# An antibody Fv against a Muribaculaceae helix-turn-helix protein

A lone phenylalanine marks this site, in a loop just ahead of a lysine-rich helix. The target is an HTH domain-containing protein from unclassified Muribaculaceae, possibly one domain of it.

Target: MNVLQNEEDVPQNESFDIKKEIVKLINEDLQITREHIAKELNISSKTVGRYLSKLGISWEGHPKTGHWKLP

Starting Fv: VH: EVQLVESGPALVKPTQTLTLTCSFSGFSLSTPNVYLSWIRQPPGKALEWLALIDSDDDDNYITYSSSLKTRLTISKDTSKSQVVLTMTNMDPVDTATYYCARTRLNLRDLSLFFDLWGRGTLVTVSS VL: QPVLTQPPSASGTPGQRVTISCSGSSSNFGNYVISWYQQVPGTAPKLLIYGNSNRASGVPDRFSGSKSATSASLAISGLQSEDEADYYCAATDSNTFNPNVFGGGTKLTVL

Structure prediction before any mutation:
């Protein structure tokens, strides 16, 4: 359970922090899998998929040899 | 056509609360990586960012200028295509042109920038 | 909160190249991402450059941006009379995700 440090750290900003971390991982490896992102961030693969959709990040090419495309 | 229009009172007395509305059209706050900010500019002075609100209904991301955060509240009404800024305890030093601006997130560098600005509305705080 | 410092004024003659600097007081400036805005007096600001060096749509290629670990620059080549305006840099600090701190602005005069 996260303890708030100040008013700016209220849980309403948590989803943006997750978006930021997903984007950092993808910028480091455009072929990172949803499962690896989920493990790194300790969230479900379904949740990763939801954030990828909200970020407009899509997969380009073959499932095994493609890469993430940033908008 | 894409537009942002600020509205609110032209004159506010010291200690009163200012309420400003940004009405936008031609785009959706549901668009990925789109936010809305308020920025002000005292006459003859520099731009000052005030607040930003998340463009996505599922996300509750709101950020305020650290120096003004106790006086600011930002909210949105997606059904009306509006964002509202409230600023309490107005003082003559708060006299400024207030802008709303569409704010975009660049995913390649995680930066924010203001790609579309309203024309601004002058708010004078005077006794 | 970081402070972005710009020279208060700059000048040039038509056809020349002018640079406007933007520097930070923070040792973390290398992690900032800079955008630039033009404000013709009496009008709203307009985006020129985002992501340190990317021109916004419709901005002539005579406007360019660059950034180092310690400063950023806006360059305007082929200076024209309509370039007379105020220019602001703004920064995003990726560590705190504070969307933008503006510089104090630079008034550009075309002589």
């Amino acid at each position: 359970m996260n303890v708030l440090q100040n008013e700016e750290d209220v849980p309403q900003n948590e989803s943006f922090d997750i978006k930021k971390e997903i984007v950092k991982l993808i910028n480091e490896d455009l072929q990172i899998t949803r499962e690896h992102i989920a493990k790194e961030l300790n969230i479900s693969s379904k949740t990763v998929g939801r954030y990828l959709s909200k970020l407009g990040i899509s997969w380009e090419g073959h499932p095994k040899t493609g890469h993430w495309k940033l908008p | 056509e894409v537009q942002l229009v600020e509205s609110g009172p032209a004159l506010v007395k010291p200690t009163q609360t200012l309420t400003l509305t940004c009405s936008f059209s031609g785009f959706s706050l549901s668009t990925p990586n789109v936010y809305l900010s308020w920025i002000r500019q005292p006459p003859g002075k520099a731009l000052e960012w005030l607040a930003l609100i998340d463009s996505d209904d599922d996300d509750n991301y709101i950020t305020y200028s650290s120096s003004l955060k106790t006086r600011l509240t930002i909210s949105k009404d997606t059904s009306k295509s509006q964002v509202v800024l409230t600023m309490t305890n107005m003082d003559p030093v708060d006299t400024a042109t207030y802008y709303c601006a569409r704010t975009r997130l660049n995913l390649r560098d995680l930066s924010l920038f203001f790609d579309l600005w309203g024309r601004g509305t002058l708010v004078t705080v005077s006794s | 909160q970081p402070v972005l410092t710009q020279p208060p004024s700059a000048s040039g003659t038509p056809g020349q190249r002018v640079t406007i600097s933007c520097s930070g007081s923070s040792s973390n400036f290398g992690n900032y991402v800079i955008s630039w805005y033009q404000q013709v007096p009496g009008t709203a600001p307009k985006l020129l450059i985002y992501g340190n060096s990317n021109r916004a749509s419709g901005v002539p290629d005579r406007f360019s941006g660059s950034k180092s670990a310690t400063s950023a620059s806006l360059a305007i080549s082929g200076l024209q009379s309509e370039d007379e305006a105020d220019y602001y840099c703004a920064a995003t600090d990726s560590n705190t995700f504070n969307p933008n701190v503006f510089g104090g602005g630079t008034k550009l005069t075309v002589l």

All structures are models, and every verdict on binding is computed from them rather than measured. Numbering runs sequentially along each chain.

Initially, target Phe16 lies among heavy-chain Tyr35 and Tyr61 and light-chain Phe97. Heavy-chain Leu107 rests on a hydrophobic patch formed by target Val23, Leu55, Ile57 and Pro71, while heavy-chain Asp56 and Asp58 pair with target Lys54. The starting design is our first running best, and each round mutates whichever design holds that place.

## The phenylalanine loop and the hydrophobic patch

Round 1 makes heavy-chain N60A and Y61N. Asn60 grazes target Gln12, and Tyr61 lies against target Asn13 and Phe16. With these mutations, predicted affinity slips. Ala60 makes no lasting contact, Asn61 keeps only Phe16, and heavy-chain Asp59 loses its hydrogen bond to target Ser15. The smaller side chains probably cover this loop less well.

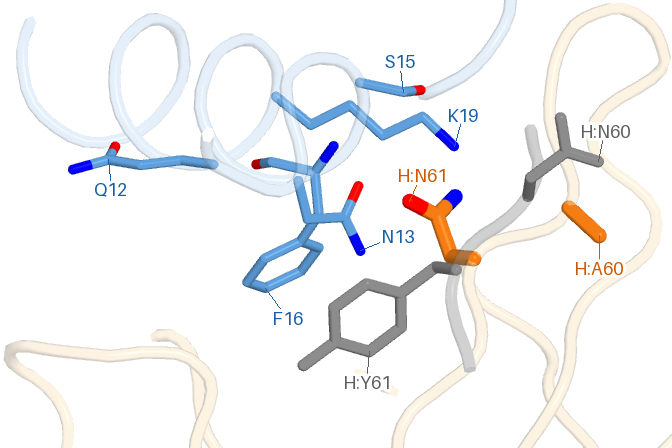
Heavy-chain Y61N and N60A near target Gln12, Asn13 and Phe16, with old side chains gray, new ones orange and target residues blue. Throughout, dashed lines are the polar contacts of just the one model drawn; only those that persist from model to model count as bonds in the text.

Round 2 combines heavy-chain L107F, on the patch, with light-chain F97G, beside target Phe16. Against the running best, the prediction is weaker. Phe107 extends to target Leu70, but Gly97 loses contact, and heavy-chain Asn33 gives up its hydrogen bond to the target Leu55 backbone. Removing the light-chain ring may cost more than the new ring supplies.

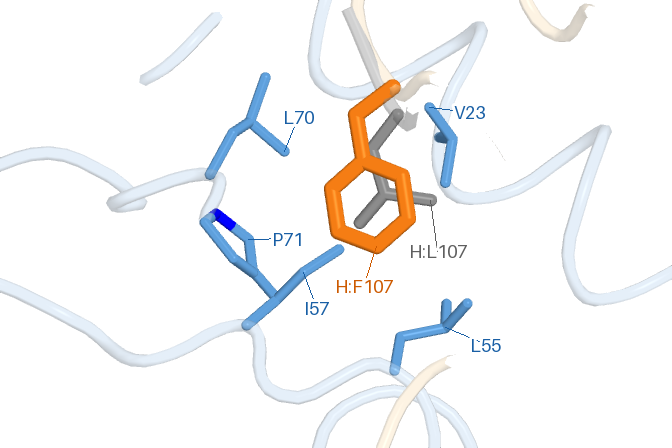
Heavy-chain L107F with target Val23, Leu55, Ile57, Leu70 and Pro71.

Round 3 tries heavy-chain S55I and N60D. Ser55 has no regular partner, and Asn60 brushes target Gln12. Carrying both, the binder is expected to bind worse. It settles differently, with Ile55 still unengaged and heavy-chain Asp60 and Asp54 near target Glu7 and Asp17, respectively. Repulsion between acids in this particular pose is a plausible cost.

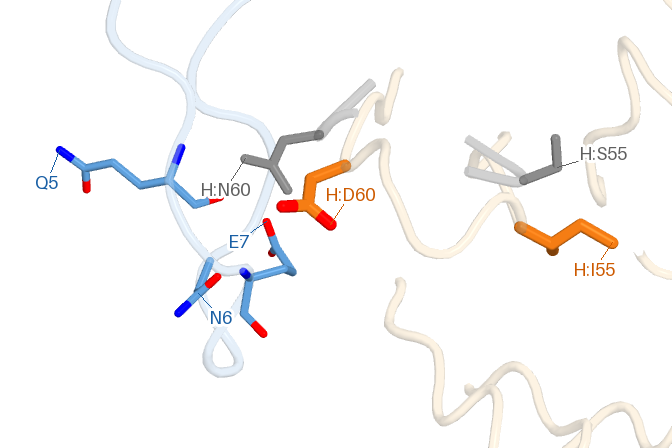
Heavy-chain N60D and S55I with target Gln5, Asn6 and Glu7, the old binder laid onto the new pose.

Round 4 makes heavy-chain N33Y and N60E, replacing the asparagines that hydrogen-bond to the target Leu55 backbone and skim target Gln12. Predicted affinity falls steeply. The model cannot place the binder reliably, so contacts offer no explanation.

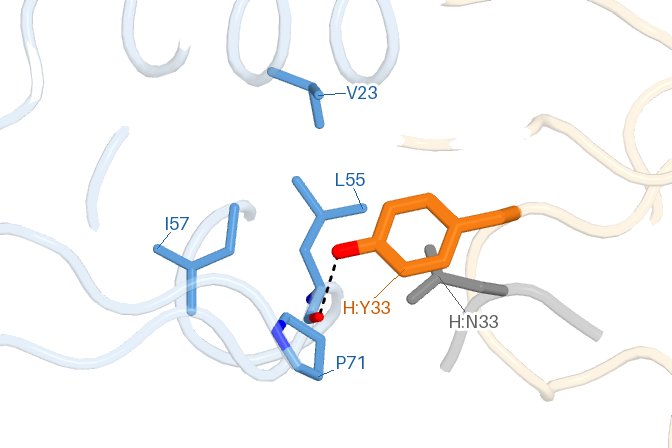
Heavy-chain N33Y with target Val23, Leu55, Ile57 and Pro71.

Round 5 pairs heavy-chain R108Y with light-chain S94Y. Arg108 leans on target Leu70, and Ser94 just reaches target Lys20. Compared with the running best, modelled binding is weaker. Tyr108 adds a hydrogen bond to the Leu70 backbone, while Tyr94 stays marginal. Heavy-chain Asp59 and Leu110 let go of target Ser15 and Lys24, respectively, perhaps outweighing that gain.

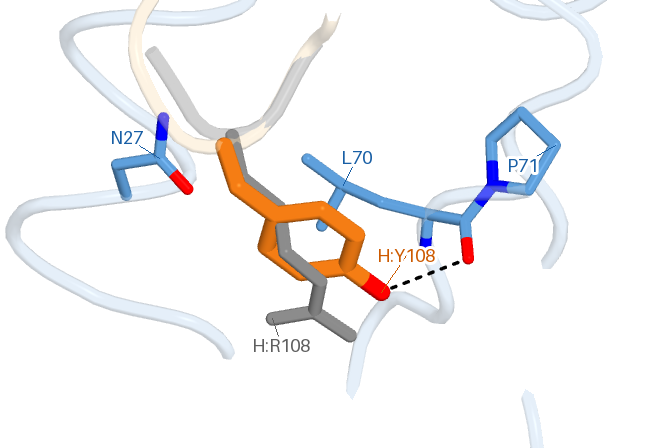
Heavy-chain R108Y with target Asn27, Leu70 and Pro71.

Round 6 makes heavy-chain Y35R and L107Y. Tyr35 touches target Phe16, while Leu107 covers the patch and hydrogen-bonds through its backbone to target Asn27. With this pair, the binder is predicted to bind better, and it becomes the running best.

The Fv repositions, and Arg35 forms a salt bridge with target Asp17. Tyr107 keeps the Asn27 bond and most of the patch, adding Leu70 and a hydrogen bond to the Leu55 backbone, which heavy-chain Asn33 releases. Heavy-chain Asp54 now lies against target Lys19. Charge pairing and a ring with a polar tip both look suitable, though their contributions cannot be separated.

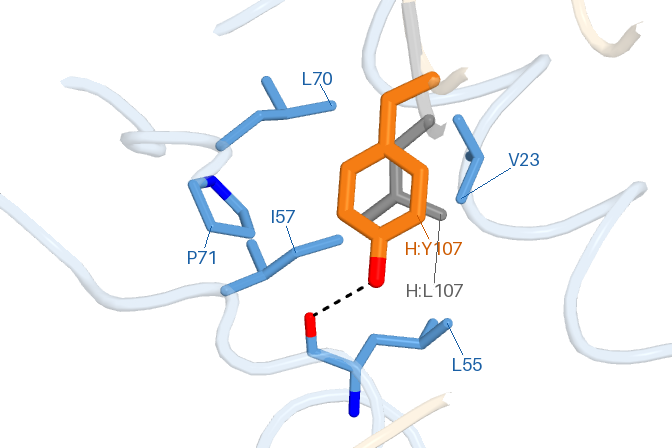
Heavy-chain L107Y with target Val23, Leu55, Ile57, Leu70 and Pro71.

## Around target Asp17 and Lys19

Round 7 makes heavy-chain R35Y and N106L, replacing the partner of target Asp17 and an asparagine with no persistent contact. Computed affinity drops sharply. In an altered pose, Tyr35 offers Asp17 only a hydrogen bond, Leu106 finds no partner, and heavy-chain Tyr107 no longer rests on target Leu55. Losing the charge pair is a likely contributor.

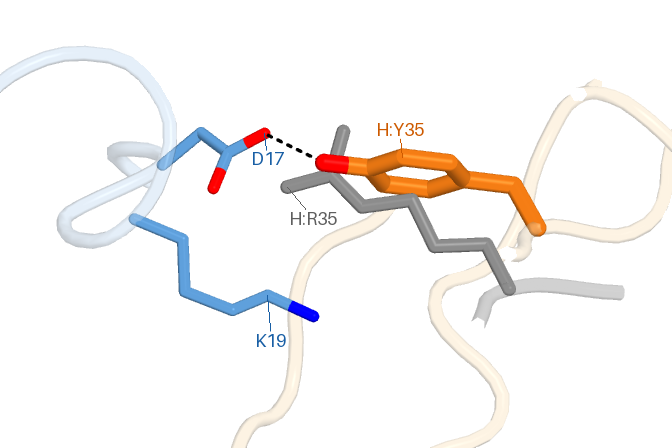
Heavy-chain R35Y with target Asp17 and Lys19.

Round 8 joins heavy-chain D54Y to light-chain F97K. Asp54 forms a salt bridge with target Lys19, and Phe97 now only grazes target Glu14. Relative to the running best, the prediction is far weaker. No trustworthy placement emerges, so the missing acid is only a suspect.

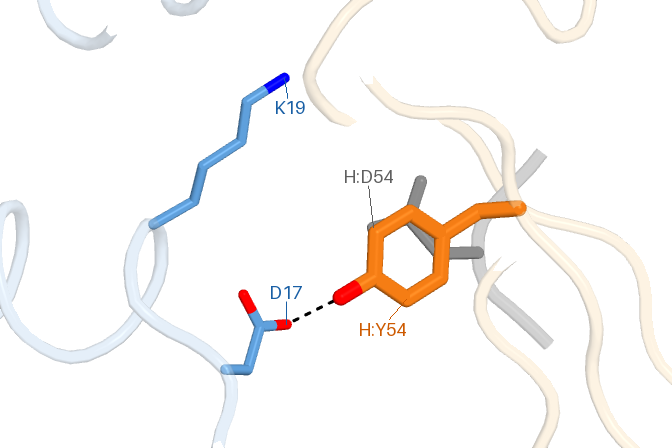
Heavy-chain D54Y with target Asp17 and Lys19.

## The helix face and its flanks

Round 9 makes heavy-chain L105W and L110I. Leu105 skims target Lys20 and Val23, while Leu110 sits against both and Lys24. So mutated, the binder is expected to bind much worse. Ile110 keeps the same partners, and Trp105 spreads across target Phe16, Lys19, Lys20, Val23 and Leu55 as the Fv moves. The bulky indole may disturb the fit despite its broader contact.

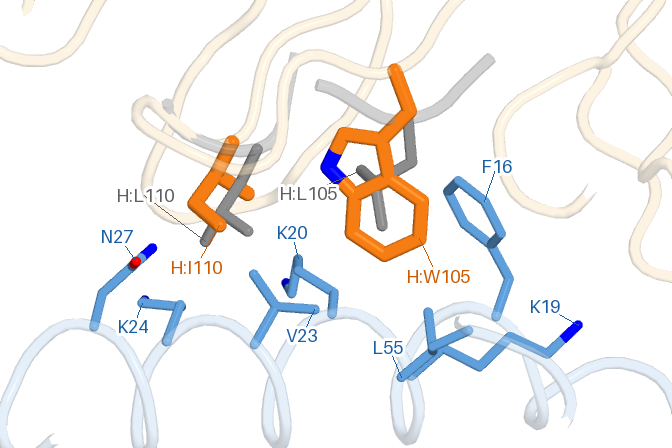
Heavy-chain L110I and L105W with target Phe16, Lys19, Lys20, Val23, Lys24 and Leu55.

Round 10 tries heavy-chain Y107F and L110Y. Tyr107 covers the patch and bonds to the target Leu55 backbone, while Leu110 lies along the helix at target Val23. Here predicted affinity plunges, and the binder's position is uncertain. The missing hydroxyl, the added bulk at 110, or both could be responsible.

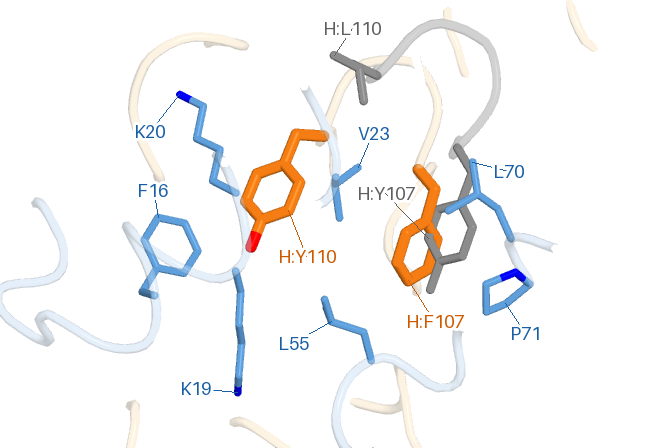
Heavy-chain Y107F and L110Y with target Lys20, Val23, Leu55, Leu70 and Pro71.

Round 11 repeats heavy-chain Y107F, now with heavy-chain Y61G, removing a ring that spans target Ser15, Phe16 and Asp17. Against the running best, computed binding is far weaker, without a dependable pose. Separate ends of the interface change together, so this does not isolate the hydroxyl either.

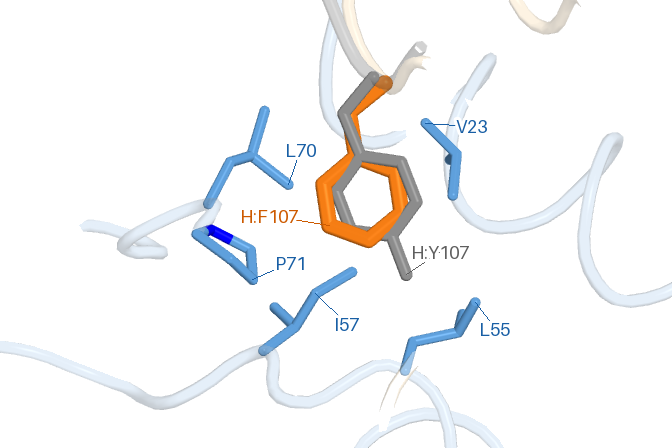
Heavy-chain Y107F with target Val23, Leu55, Ile57, Leu70 and Pro71.

Round 12 makes heavy-chain N60D and R108Q. Asn60 and Arg108 now only brush target Ser15 and Asn27, respectively. Carrying these mutations, the binder is predicted to bind better and takes over as the running best.

Asp60 has no consistent partner, Gln108 remains marginal, and heavy-chain Asp56 comes to rest on target Tyr51. These contacts explain little. A more negative binder might suit the lysine-rich site, but N60D also appeared in round 3's weaker design, so context seems to matter.

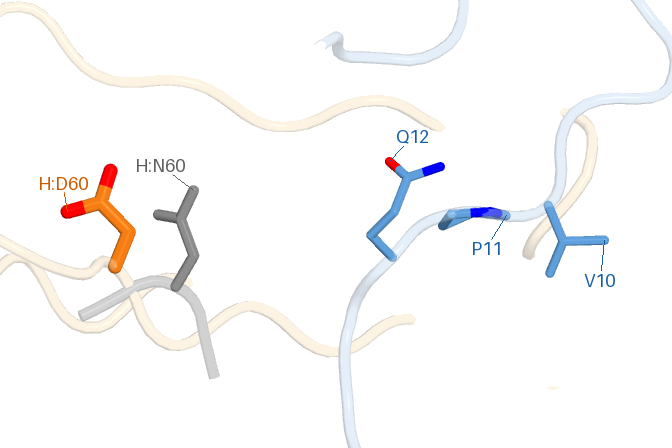
Heavy-chain N60D with target Val10, Pro11 and Gln12.

## The patch, target Tyr51 and the Ser15 edge

Round 13 makes heavy-chain D56N and Y107P. Asp56 touches target Tyr51, and Tyr107 now spans the whole patch, including Ile57. Predicted affinity falls heavily, and no convincing complex forms. Proline lacks both the aromatic ring and a backbone NH, which could matter here, though the lost charge at 56 may also count.

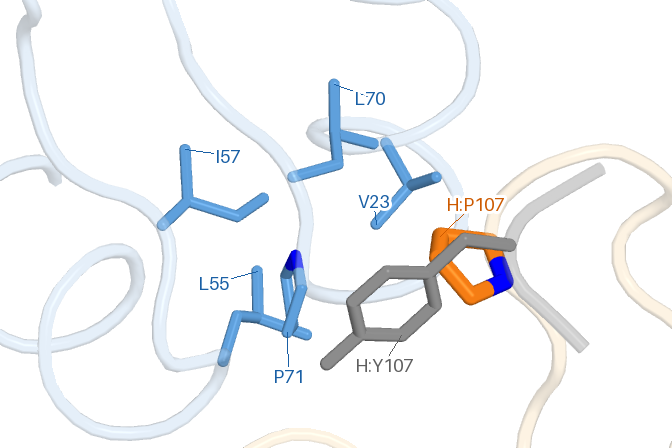
Heavy-chain Y107P with target Val23, Leu55 and Pro71, the variant laid onto the earlier design's pose.

Round 14 combines heavy-chain Y61L and Y107S, replacing the rings against target Phe16 and Asp17 and over the patch. Compared with the running best, the prediction is much weaker. The docking is unresolved, but serine is presumably too short to cover the patch or reach the target Leu55 backbone.

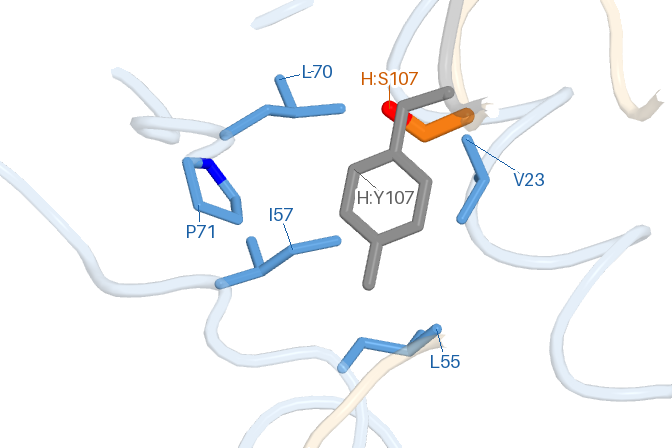
Heavy-chain Y107S with target Val23, Leu55 and Pro71, the variant laid onto the earlier design's pose.

Round 15 pairs heavy-chain L29S with light-chain F97L. Leu29 has no sustained target contact, and Phe97 now rests on target Ser15. With both, the binder is expected to bind far worse, and its placement is unreliable. Leu29 may support its own loop from within, or the light-chain ring may be needed.

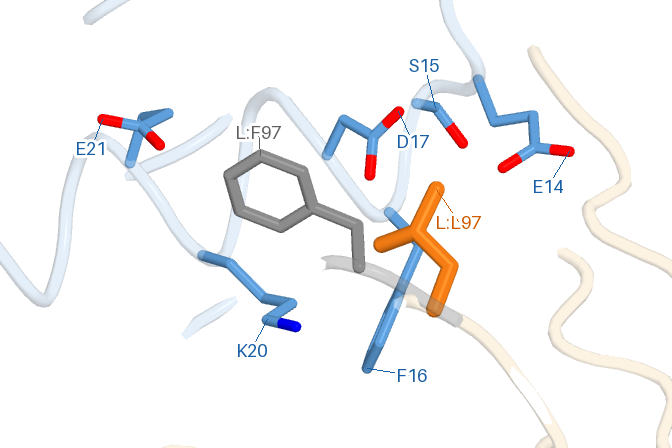
Light-chain F97L with target Glu14, Ser15 and Phe16.

Round 16 makes heavy-chain D56E and Y107L, again changing the residues on target Tyr51 and the patch. Modelled affinity drops steeply. Glu56 gains salt bridges to target Lys19 and Lys54, and heavy-chain Asp60 and Ile62 hydrogen-bond to target Ser15. However, Leu107 retains only target Val23 and Pro71, and heavy-chain Asn33 loses its backbone bond to Lys54. The new polar contacts apparently cannot make up for these losses.

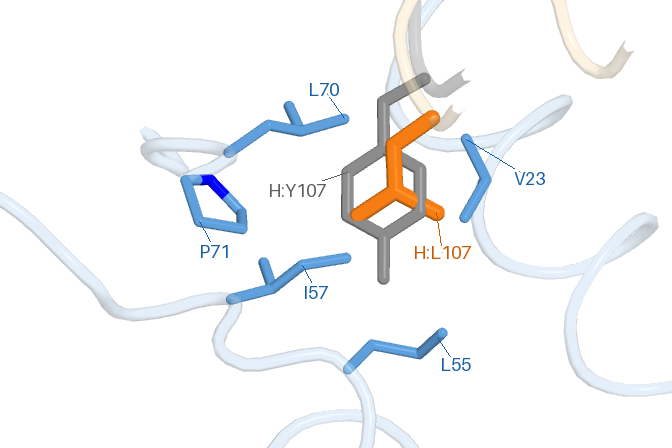
Heavy-chain Y107L with target Val23, Leu55, Ile57, Leu70 and Pro71.

## The whole interface

The best design overall comes from round 12 and carries heavy-chain Y35R, N60D, L107Y and R108Q. It is predicted to bind better than the starting Fv, with moderate confidence in the modelled interface.

Final Fv: VH: EVQLVESGPALVKPTQTLTLTCSFSGFSLSTPNVRLSWIRQPPGKALEWLALIDSDDDDDYITYSSSLKTRLTISKDTSKSQVVLTMTNMDPVDTATYYCARTRLNYQDLSLFFDLWGRGTLVTVSS VL: QPVLTQPPSASGTPGQRVTISCSGSSSNFGNYVISWYQQVPGTAPKLLIYGNSNRASGVPDRFSGSKSATSASLAISGLQSEDEADYYCAATDSNTFNPNVFGGGTKLTVL

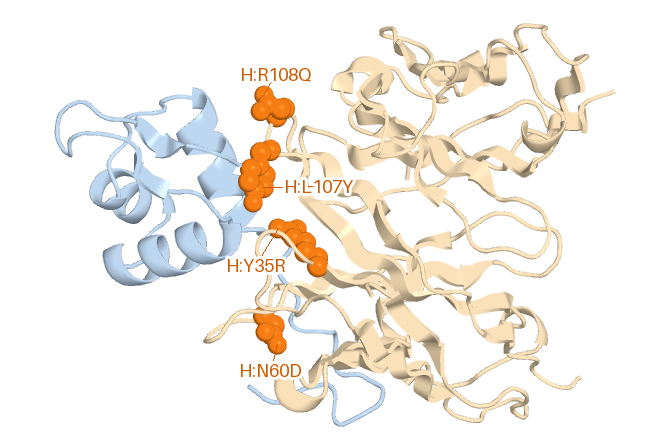
The final complex, with target pale blue, binder pale orange and side chains that differ from the start as orange spheres.

Because mutations always came in pairs, individual preferences remain inferences. The predictions favor tyrosine at heavy-chain 107, covering target Val23, Leu55, Ile57, Leu70 and Pro71 while hydrogen-bonding to Asn27 and the Leu55 backbone. They also favor complementary charges, with heavy-chain Arg35 facing target Asp17, Asp54 facing target Lys19, and Asp58 facing target Arg50. Aromatic rings at heavy-chain 61 and light-chain 97 appear to suit the target's Phe16 loop, and leucine at heavy-chain 110 suits the neighboring helix.

The predictions argue against shrinking those rings, removing the paired charges, or putting large aromatics at heavy-chain 33, 105 or 110. Extra contacts seem to help little when they come at the expense of the patch or the charge pairs.